The target is a bacterial thioesterase domain-containing protein.

Target sequence: MARDDGRPAHEMFDRDQASRTLGIALVSAGAGAAVARMRVTADMVNGHGMTHGGYVFLLADTAFALACNAAGPVTVAAGADITFLRPSTEGDELVATAAERASSGRSGVYDVTVTRDGDVIAEFRGRSRVISPGRPA

Starting nanobody sequence: QVQLQESGGGLVQPGGSLRLSCAASGSISSFDEMGWYRQAPGKQRELVAAIFRGGNILYADSVKGRFTISRDNAKNTVYLQMNSLKPEDTAVYYCTALNREKRKRYWGQGTQVTVSS

Predicted structure:
Amino acid sequence: MARDDGRPAHEMFDRDQASRTLGIALVSAGAGAAVARMRVTADMVNGHGMTHGGYVFLLADTAFALACNAAGPVTVAAGADITFLRPSTEGDELVATAAERASSGRSGVYDVTVTRDGDVIAEFRGRSRVISPGRPA
Amino acid sequence: QVQLQESGGGLVQPGGSLRLSCAASGSISSFDEMGWYRQAPGKQRELVAAIFRGGNILYADSVKGRFTISRDNAKNTVYLQMNSLKPEDTAVYYCTALNREKRKRYWGQGTQVTVSS
Repeated sequence: MARDDGRPAHEMFDRDQASRTLGIALVSAGAGAAVARMRVTADMVNGHGMTHGGYVFLLADTAFALACNAAGPVTVAAGADITFLRPSTEGDELVATAAERASSGRSGVYDVTVTRDGDVIAEFRGRSRVISPGRPA
Repeated sequence: QVQLQESGGGLVQPGGSLRLSCAASGSISSFDEMGWYRQAPGKQRELVAAIFRGGNILYADSVKGRFTISRDNAKNTVYLQMNSLKPEDTAVYYCTALNREKRKRYWGQGTQVTVSS
């Protein structure tokens, strides 16, 4: 049986004004996993010339949301944490890779790794909660 | 220190098949992700397929139904079976592996796939 190829995540992303404004692109989404990317612009850097952490968080959060909504059930963030490991600067291409780590009932845990050209710059863990069943099969 | 070695690329006619292999110098069960990206001349590197530690799999929309990613933990190898190949699949294919604990994404050297009459 073929699995749904992430259509619910694509539909959700099409309505995501925050991500569109920042130039976040959906690369791929499927049940329990997603990849998103973002180029760091001049408007995203702080007073030290480094990407403001909130933009890195939002990219990771977007990948997390795509991963947990790709199978269909409406799922929201119940909490998240991020660790910033390396700075990034204007012009860098950031890639966020999200994957489900565990699930129990309506709750899930997802790891998101943000990389730049092969280097990990941030690690994010999201806790998700299903709030509505997806569409009937 | 992880090394990834791709093989299986080559020239093939449209509609043909190829199987790419990527051998890793360490246990692939320790990676959070293994997969394949490709880059055609003048284009950005793009995801082709990925398999994650938990068994989740992603494919690019352009290859769904034609390509299959798999892994053999005993041989420390990940595979990409490519069927129904099209000229637009022509690219250098790169194996990649992500280790979250070591905070590193590794890349192979790439293998050329050319789909041409």

All structures and binding outcomes described here are computed predictions, not measurements.

Trial 1 assesses L58S with Y59H, and the binder is predicted to fall far short of the reference, meaning the best design so far, here the starting nanobody. In CDR2, L58 rests against target S28, A29, A33 and A34, while the backbone of Y59 hydrogen-bonds to target S28. The variant cannot be placed reliably on the target. Since histidine could make the same backbone bond, losing the nonpolar leucine is the likelier cause, though the swaps are not separated.

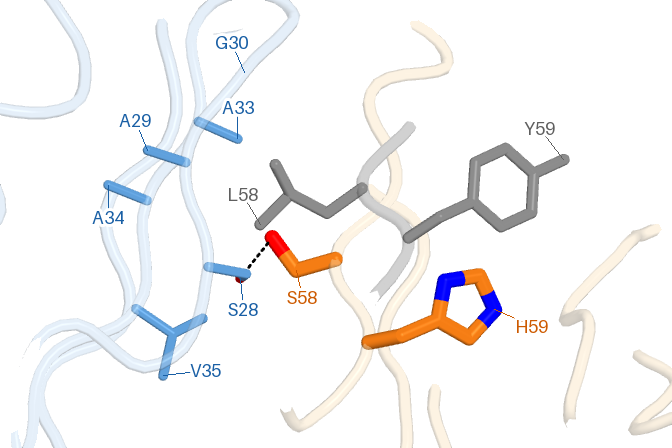
L58S and Y59H near target S28, A29, A33 and A34, with old side chains gray, new ones orange and target residues blue. The close-ups each come from a single predicted structure, whose polar contacts are dashed; the text follows the consensus of the predictions, so the two can differ.

For predicted binding, N56T with R105L in trial 2 is very harmful. N56 in CDR2 hydrogen-bonds to the backbone of target A31 and lies against G32, while R105 in CDR3 grazes target T115 and G118. No dependable complex emerges, so the contacts cannot show which swap is responsible.

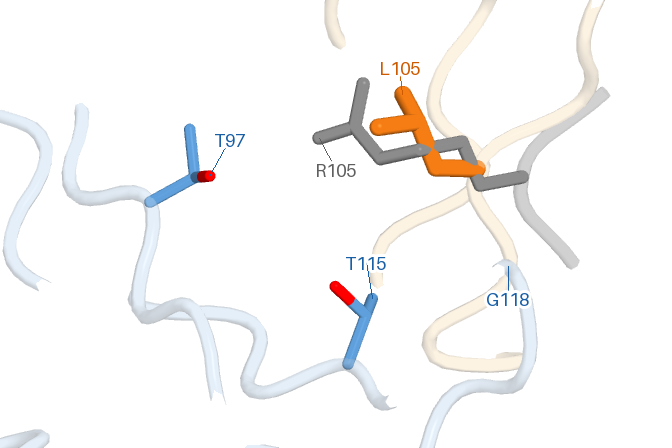
R105L, overlaid on the earlier pose, near target T97, T115 and G118.

The R53H, R105I mutant of trial 3 is expected to bind far less avidly than the reference. R53 in CDR2 sits near another positive residue, target R101, so a mostly neutral histidine might ease repulsion. Isoleucine replaces the flexible arginine near target T115 with a stiff, branched side chain. The variant finds no clear position, leaving the cause open.

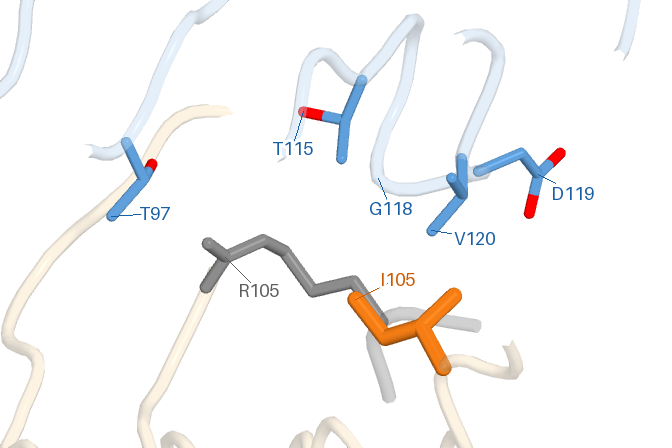
R105I near target T115, G118 and V120.

If the binder is edited by R53E, as in trial 4, it is predicted to bind less strongly. Reversing the charge could turn repulsion from target R101 into attraction, but E53 makes no lasting contact, and the salt bridge from binder D32 to target R101 disappears. Losing that neighbouring pair may outweigh any relief.

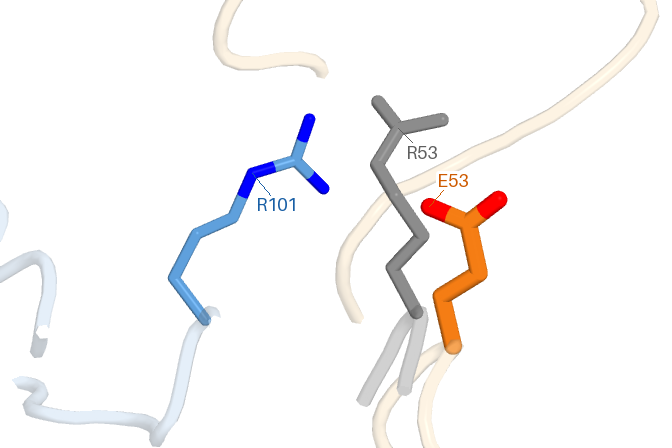
R53E near target R101.

What N56V with R105N produces in trial 5 is weaker predicted binding. V56 only brushes target A31, G32 and A33, and N105 keeps just a glancing contact with target G118. Valine's side chain cannot replace the hydrogen bond to target A31, which plausibly contributes to the loss.

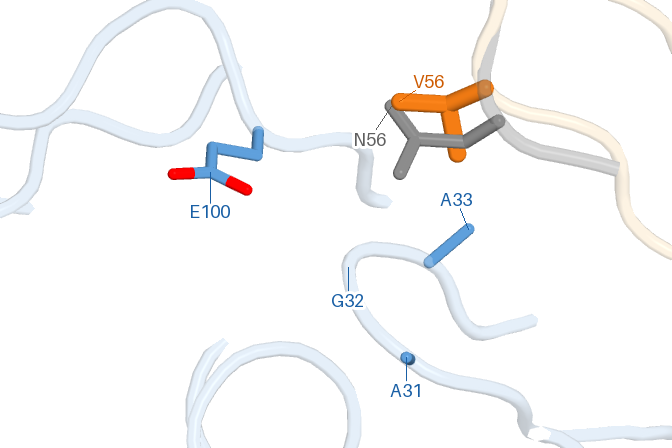
N56V near target A31, G32 and A33.

Trial 6 assesses E33Q in CDR1, and the modelled binder greatly underperforms the reference. The swap keeps the shape but removes the charge of a residue that merely skims target T97. So faint a contact does not explain why the variant lacks a convincing placement.

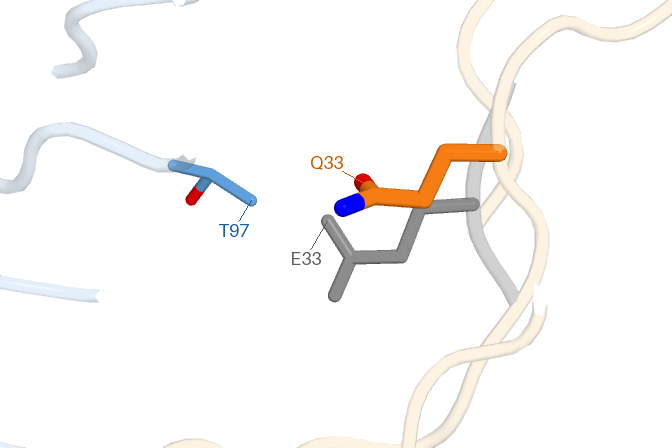
E33Q near target T97.

For predicted binding, R53H with R100K in trial 7 is essentially inconsequential. R100 in CDR3 lies against target D111 and E123, forms salt bridges with them, and hydrogen-bonds to target T113 and the V112 backbone. K100 keeps only the salt bridges, while H53 has no persistent contact. Positive charge may be what matters most at position 100, although relief of repulsion at position 53 could mask a cost.

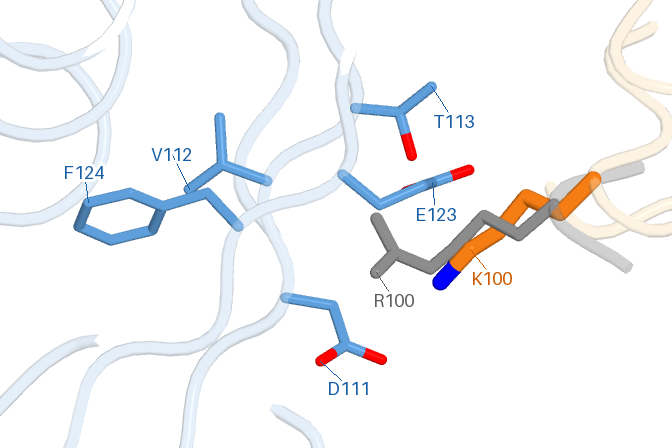
R100K near target D111, T113 and E123.

The R53Y, R100N mutant of trial 8 is expected to bind much less avidly than the reference. No reliable complex is found. Asparagine is short and neutral and cannot form salt bridges with target D111 and E123, which fits a need for charge here, though the tyrosine may share the blame.

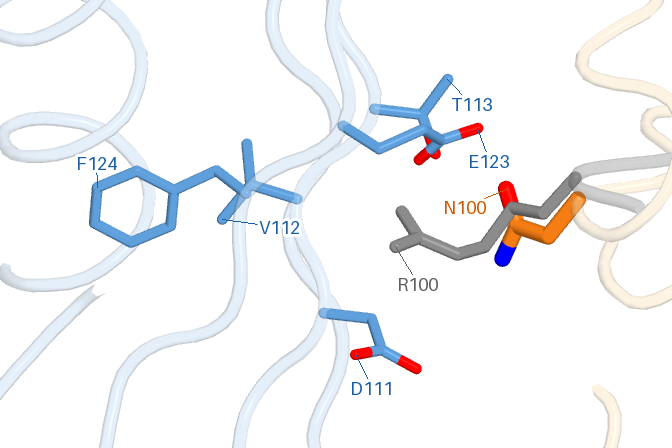
R100N, overlaid on the earlier pose, near target D111 and E123.

Edited by K104D in trial 9, the binder is predicted to bind about as strongly as the reference. K104 in CDR3 has no stable partner, and D104 only grazes target V120. Tolerance of a charge reversal suggests that this side chain contributes little.

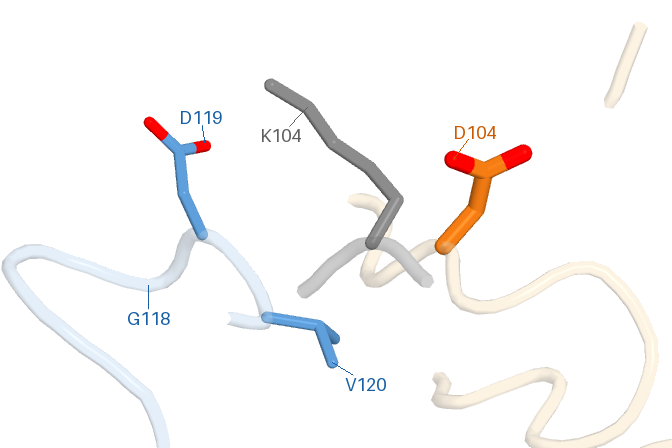
K104D near target G118, D119 and V120.

What L58Y produces in trial 10 is much weaker predicted binding. Leucine fits against the small target residues S28, A29, A33 and A34, whereas the tyrosine variant has no settled placement. The patch probably cannot accommodate a larger, rigid ring.

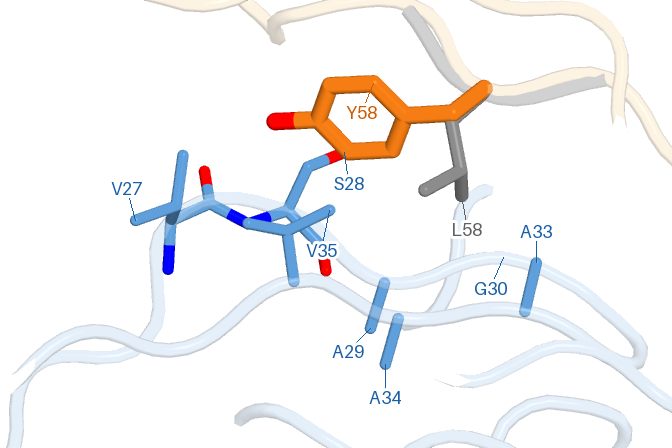
L58Y, overlaid on the earlier pose, near target S28, A29, A33 and A34.

Trial 11 assesses R105E, and the binder is predicted to underperform the reference by a wide margin. Arginine's light contacts with target T115 and G118 hardly explain the loss of a well-defined complex. A negative charge may be unwelcome near target D119, but that is conjecture.

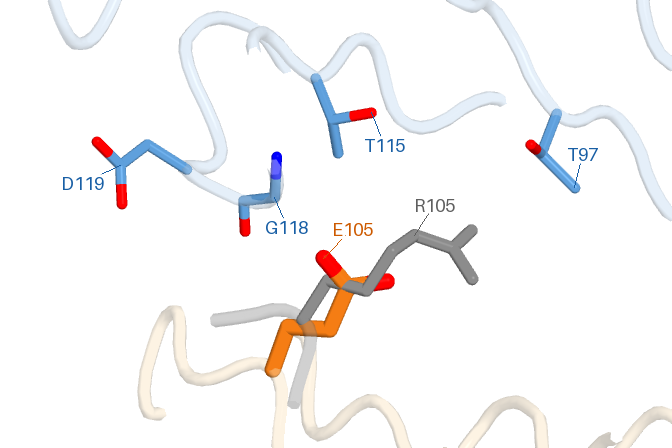
R105E near target T115, G118 and D119.

For predicted binding, N56T with R105Y in trial 12 is beneficial, and this variant replaces the starting nanobody as the reference. T56 preserves the hydrogen bond to the target A31 backbone and rests on A33. Y105 settles against target T115, which arginine only grazes. Binder R103 also gains contact with target E123, and framework W107 hydrogen-bonds to the target G118 backbone. Trial 2 differs only in having leucine at position 105, so tyrosine is clearly preferred to leucine, perhaps because its flat ring suits the strand surface.

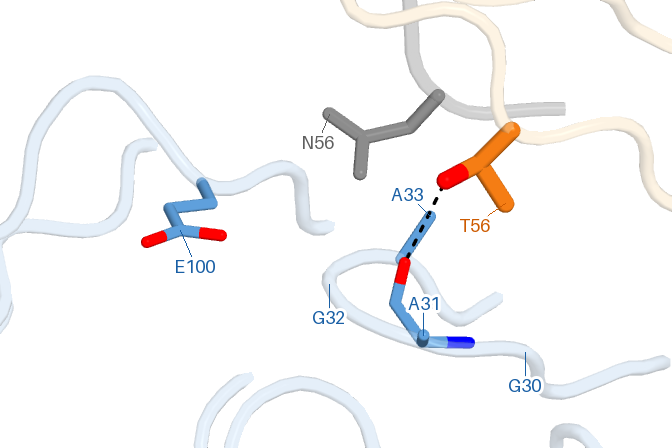
N56T near target A31, G32 and A33.

The R103H mutant of trial 13 is expected to bind more avidly than the reference, and the swap is kept. R103 in CDR3 lies against target L85 and E123. Histidine retains those contacts, adds target V120 and hydrogen-bonds to E123, suggesting that a compact polar ring suits this partly nonpolar, partly acidic site. Elsewhere, binder K64 gains hydrogen bonds to the backbone of target D5 and A29, binder L47 leaves target V27 and V35, and binder T56 trades its bond to target A31 for contact with G32.

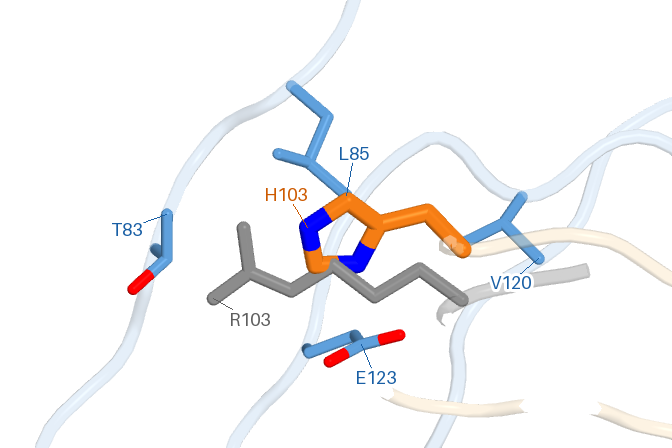
R103H near target L85, V120 and E123.

If the binder is edited by R53K and H103Y, as in trial 14, it is predicted to bind less strongly. K53 still puts a positive charge near target R101. Y103 contacts target L85 and E123 but loses V120 and the hydrogen bond to E123, while binder R100 loses its bond to the target V112 backbone. Tyrosine may be too long for this site, though its effect is not isolated.

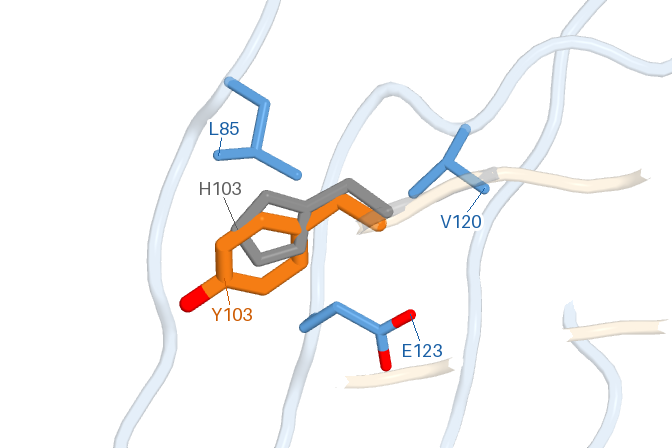
H103Y near target L85, V120 and E123.

What T56R produces in trial 15 is essentially unaltered predicted binding, so the reference keeps threonine. Arginine maintains contact with target G32, adds A31 and E100, and forms a salt bridge with E100, while binder H103 loses its packing against target E123. That loss, or the cost of immobilizing a long side chain, may cancel the gain.

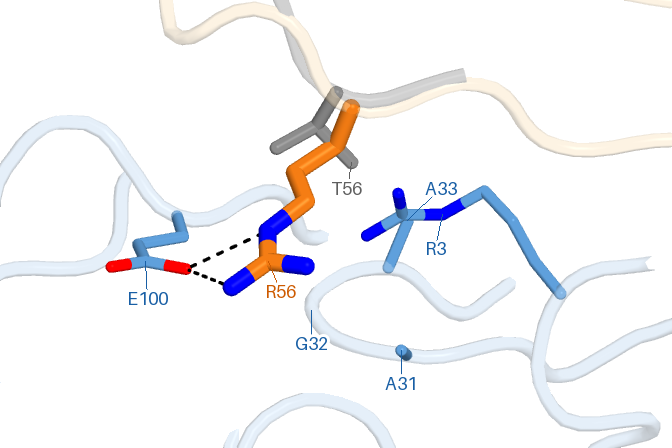
T56R near target A31, G32 and E100.

Trial 16 assesses F52H with L58F, and the modelled binder falls far below the reference. F52 in CDR2 covers target A33, T97 and A99, a patch that probably suits a more polar ring less well. Phenylalanine at position 58 brings the same kind of bulk as tyrosine in trial 10. Either swap could explain the absence of a trustworthy complex.

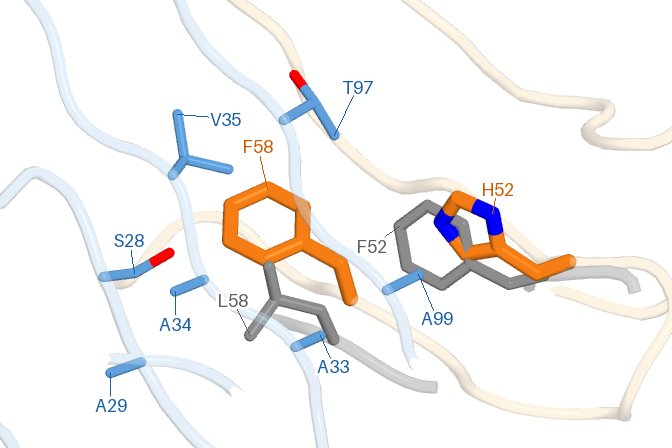
L58F and F52H near target A29, A33, A34, T97 and A99.

For predicted binding, E33M with G54R in trial 17 is beneficial, and both swaps enter the reference. G54 in CDR2 has no lasting contact, but R54 forms a salt bridge with target E100, lies along target R101 and hydrogen-bonds to its backbone. M33 gives up glutamate's faint touch on target T97. Binder L47 returns to target V27 and V35, and binder T56 shifts from target G32 to G30. Binder K64 and R100 lose their bonds to target A29 and V112, respectively. R54 is the likelier source of the gain but is not tested alone, and the contacts do not explain why methionine is tolerated here when E33Q fares so poorly.

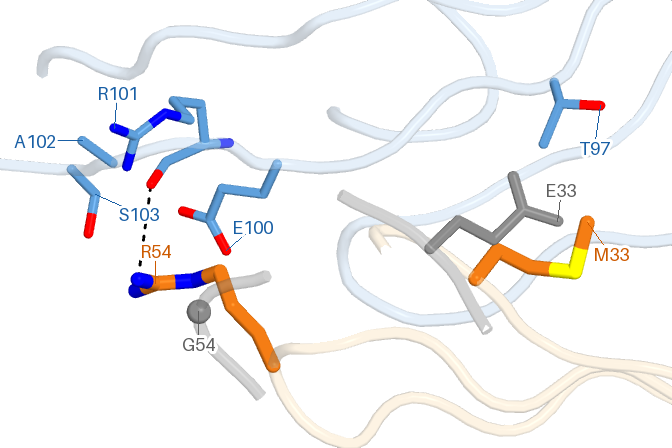
G54R and E33M near target T97, E100 and R101.

The L58V, Y105R mutant of trial 18 is expected to bind far less avidly than the reference. The shorter valine reaches target S28 and A29 but no longer A33 or A34. R105 contacts target T115 and G118 and hydrogen-bonds to T115, and binder L98 gains target T97. However, binder W107 loses its hold on target G118, and binder R54 no longer lies along target R101. Both swaps may contribute to the decline.

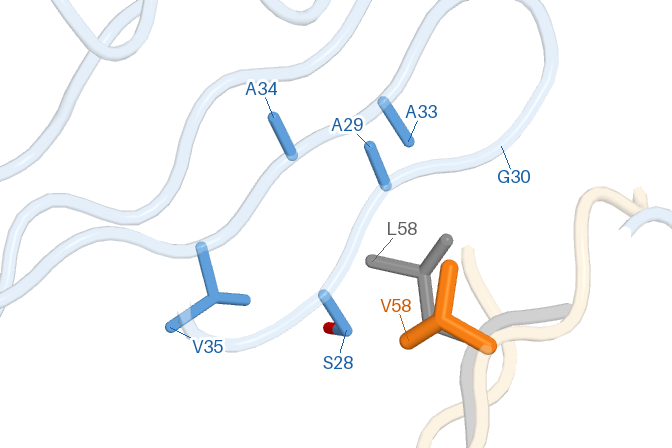
L58V near target S28, A29, A33 and A34.

The best design is therefore that of trial 17, which carries E33M, G54R, N56T, R103H and R105Y. It is predicted to bind far better than the starting nanobody, with a confidently modelled interface.

Final sequence: QVQLQESGGGLVQPGGSLRLSCAASGSISSFDMMGWYRQAPGKQRELVAAIFRRGTILYADSVKGRFTISRDNAKNTVYLQMNSLKPEDTAVYYCTALNREKHKYYWGQGTQVTVSS

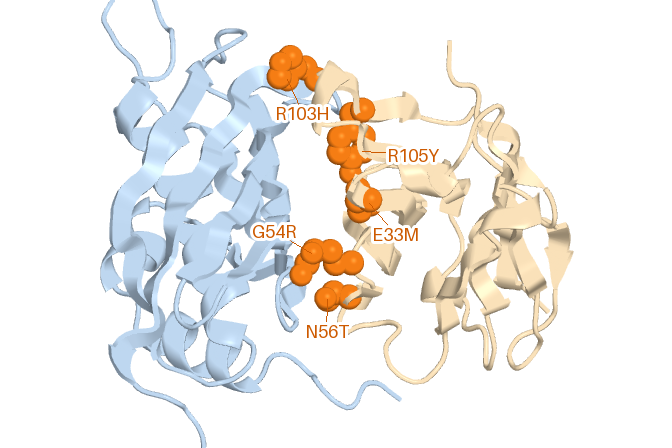
The final complex, with the target pale blue, the binder pale orange and the side chains that differ from the start as orange spheres.

In CDR2, the predictions favor nonpolar side chains fitted to the target's small residues: F52 over target A33, T97 and A99, and L58 over target S28, A29, A33 and A34. Every variant that replaces L58, with a smaller or a larger residue, fares much worse. Beside these, the favored design has R54 reaching target E100 and a side chain capable of hydrogen bonding at position 56.

In CDR3, the predictions favor a positive charge at position 100 for target D111 and E123, histidine at 103 between target L85, V120 and E123, and tyrosine at 105 against target T115. Framework L47 and W107 extend the interface. The predictions argue against an acidic residue at binder position 53 or 105 and against glutamine at 33. On the weaker evidence of paired swaps, they also discourage histidine at 52, valine at 56, asparagine at 100, tyrosine at 103, and leucine or isoleucine at 105.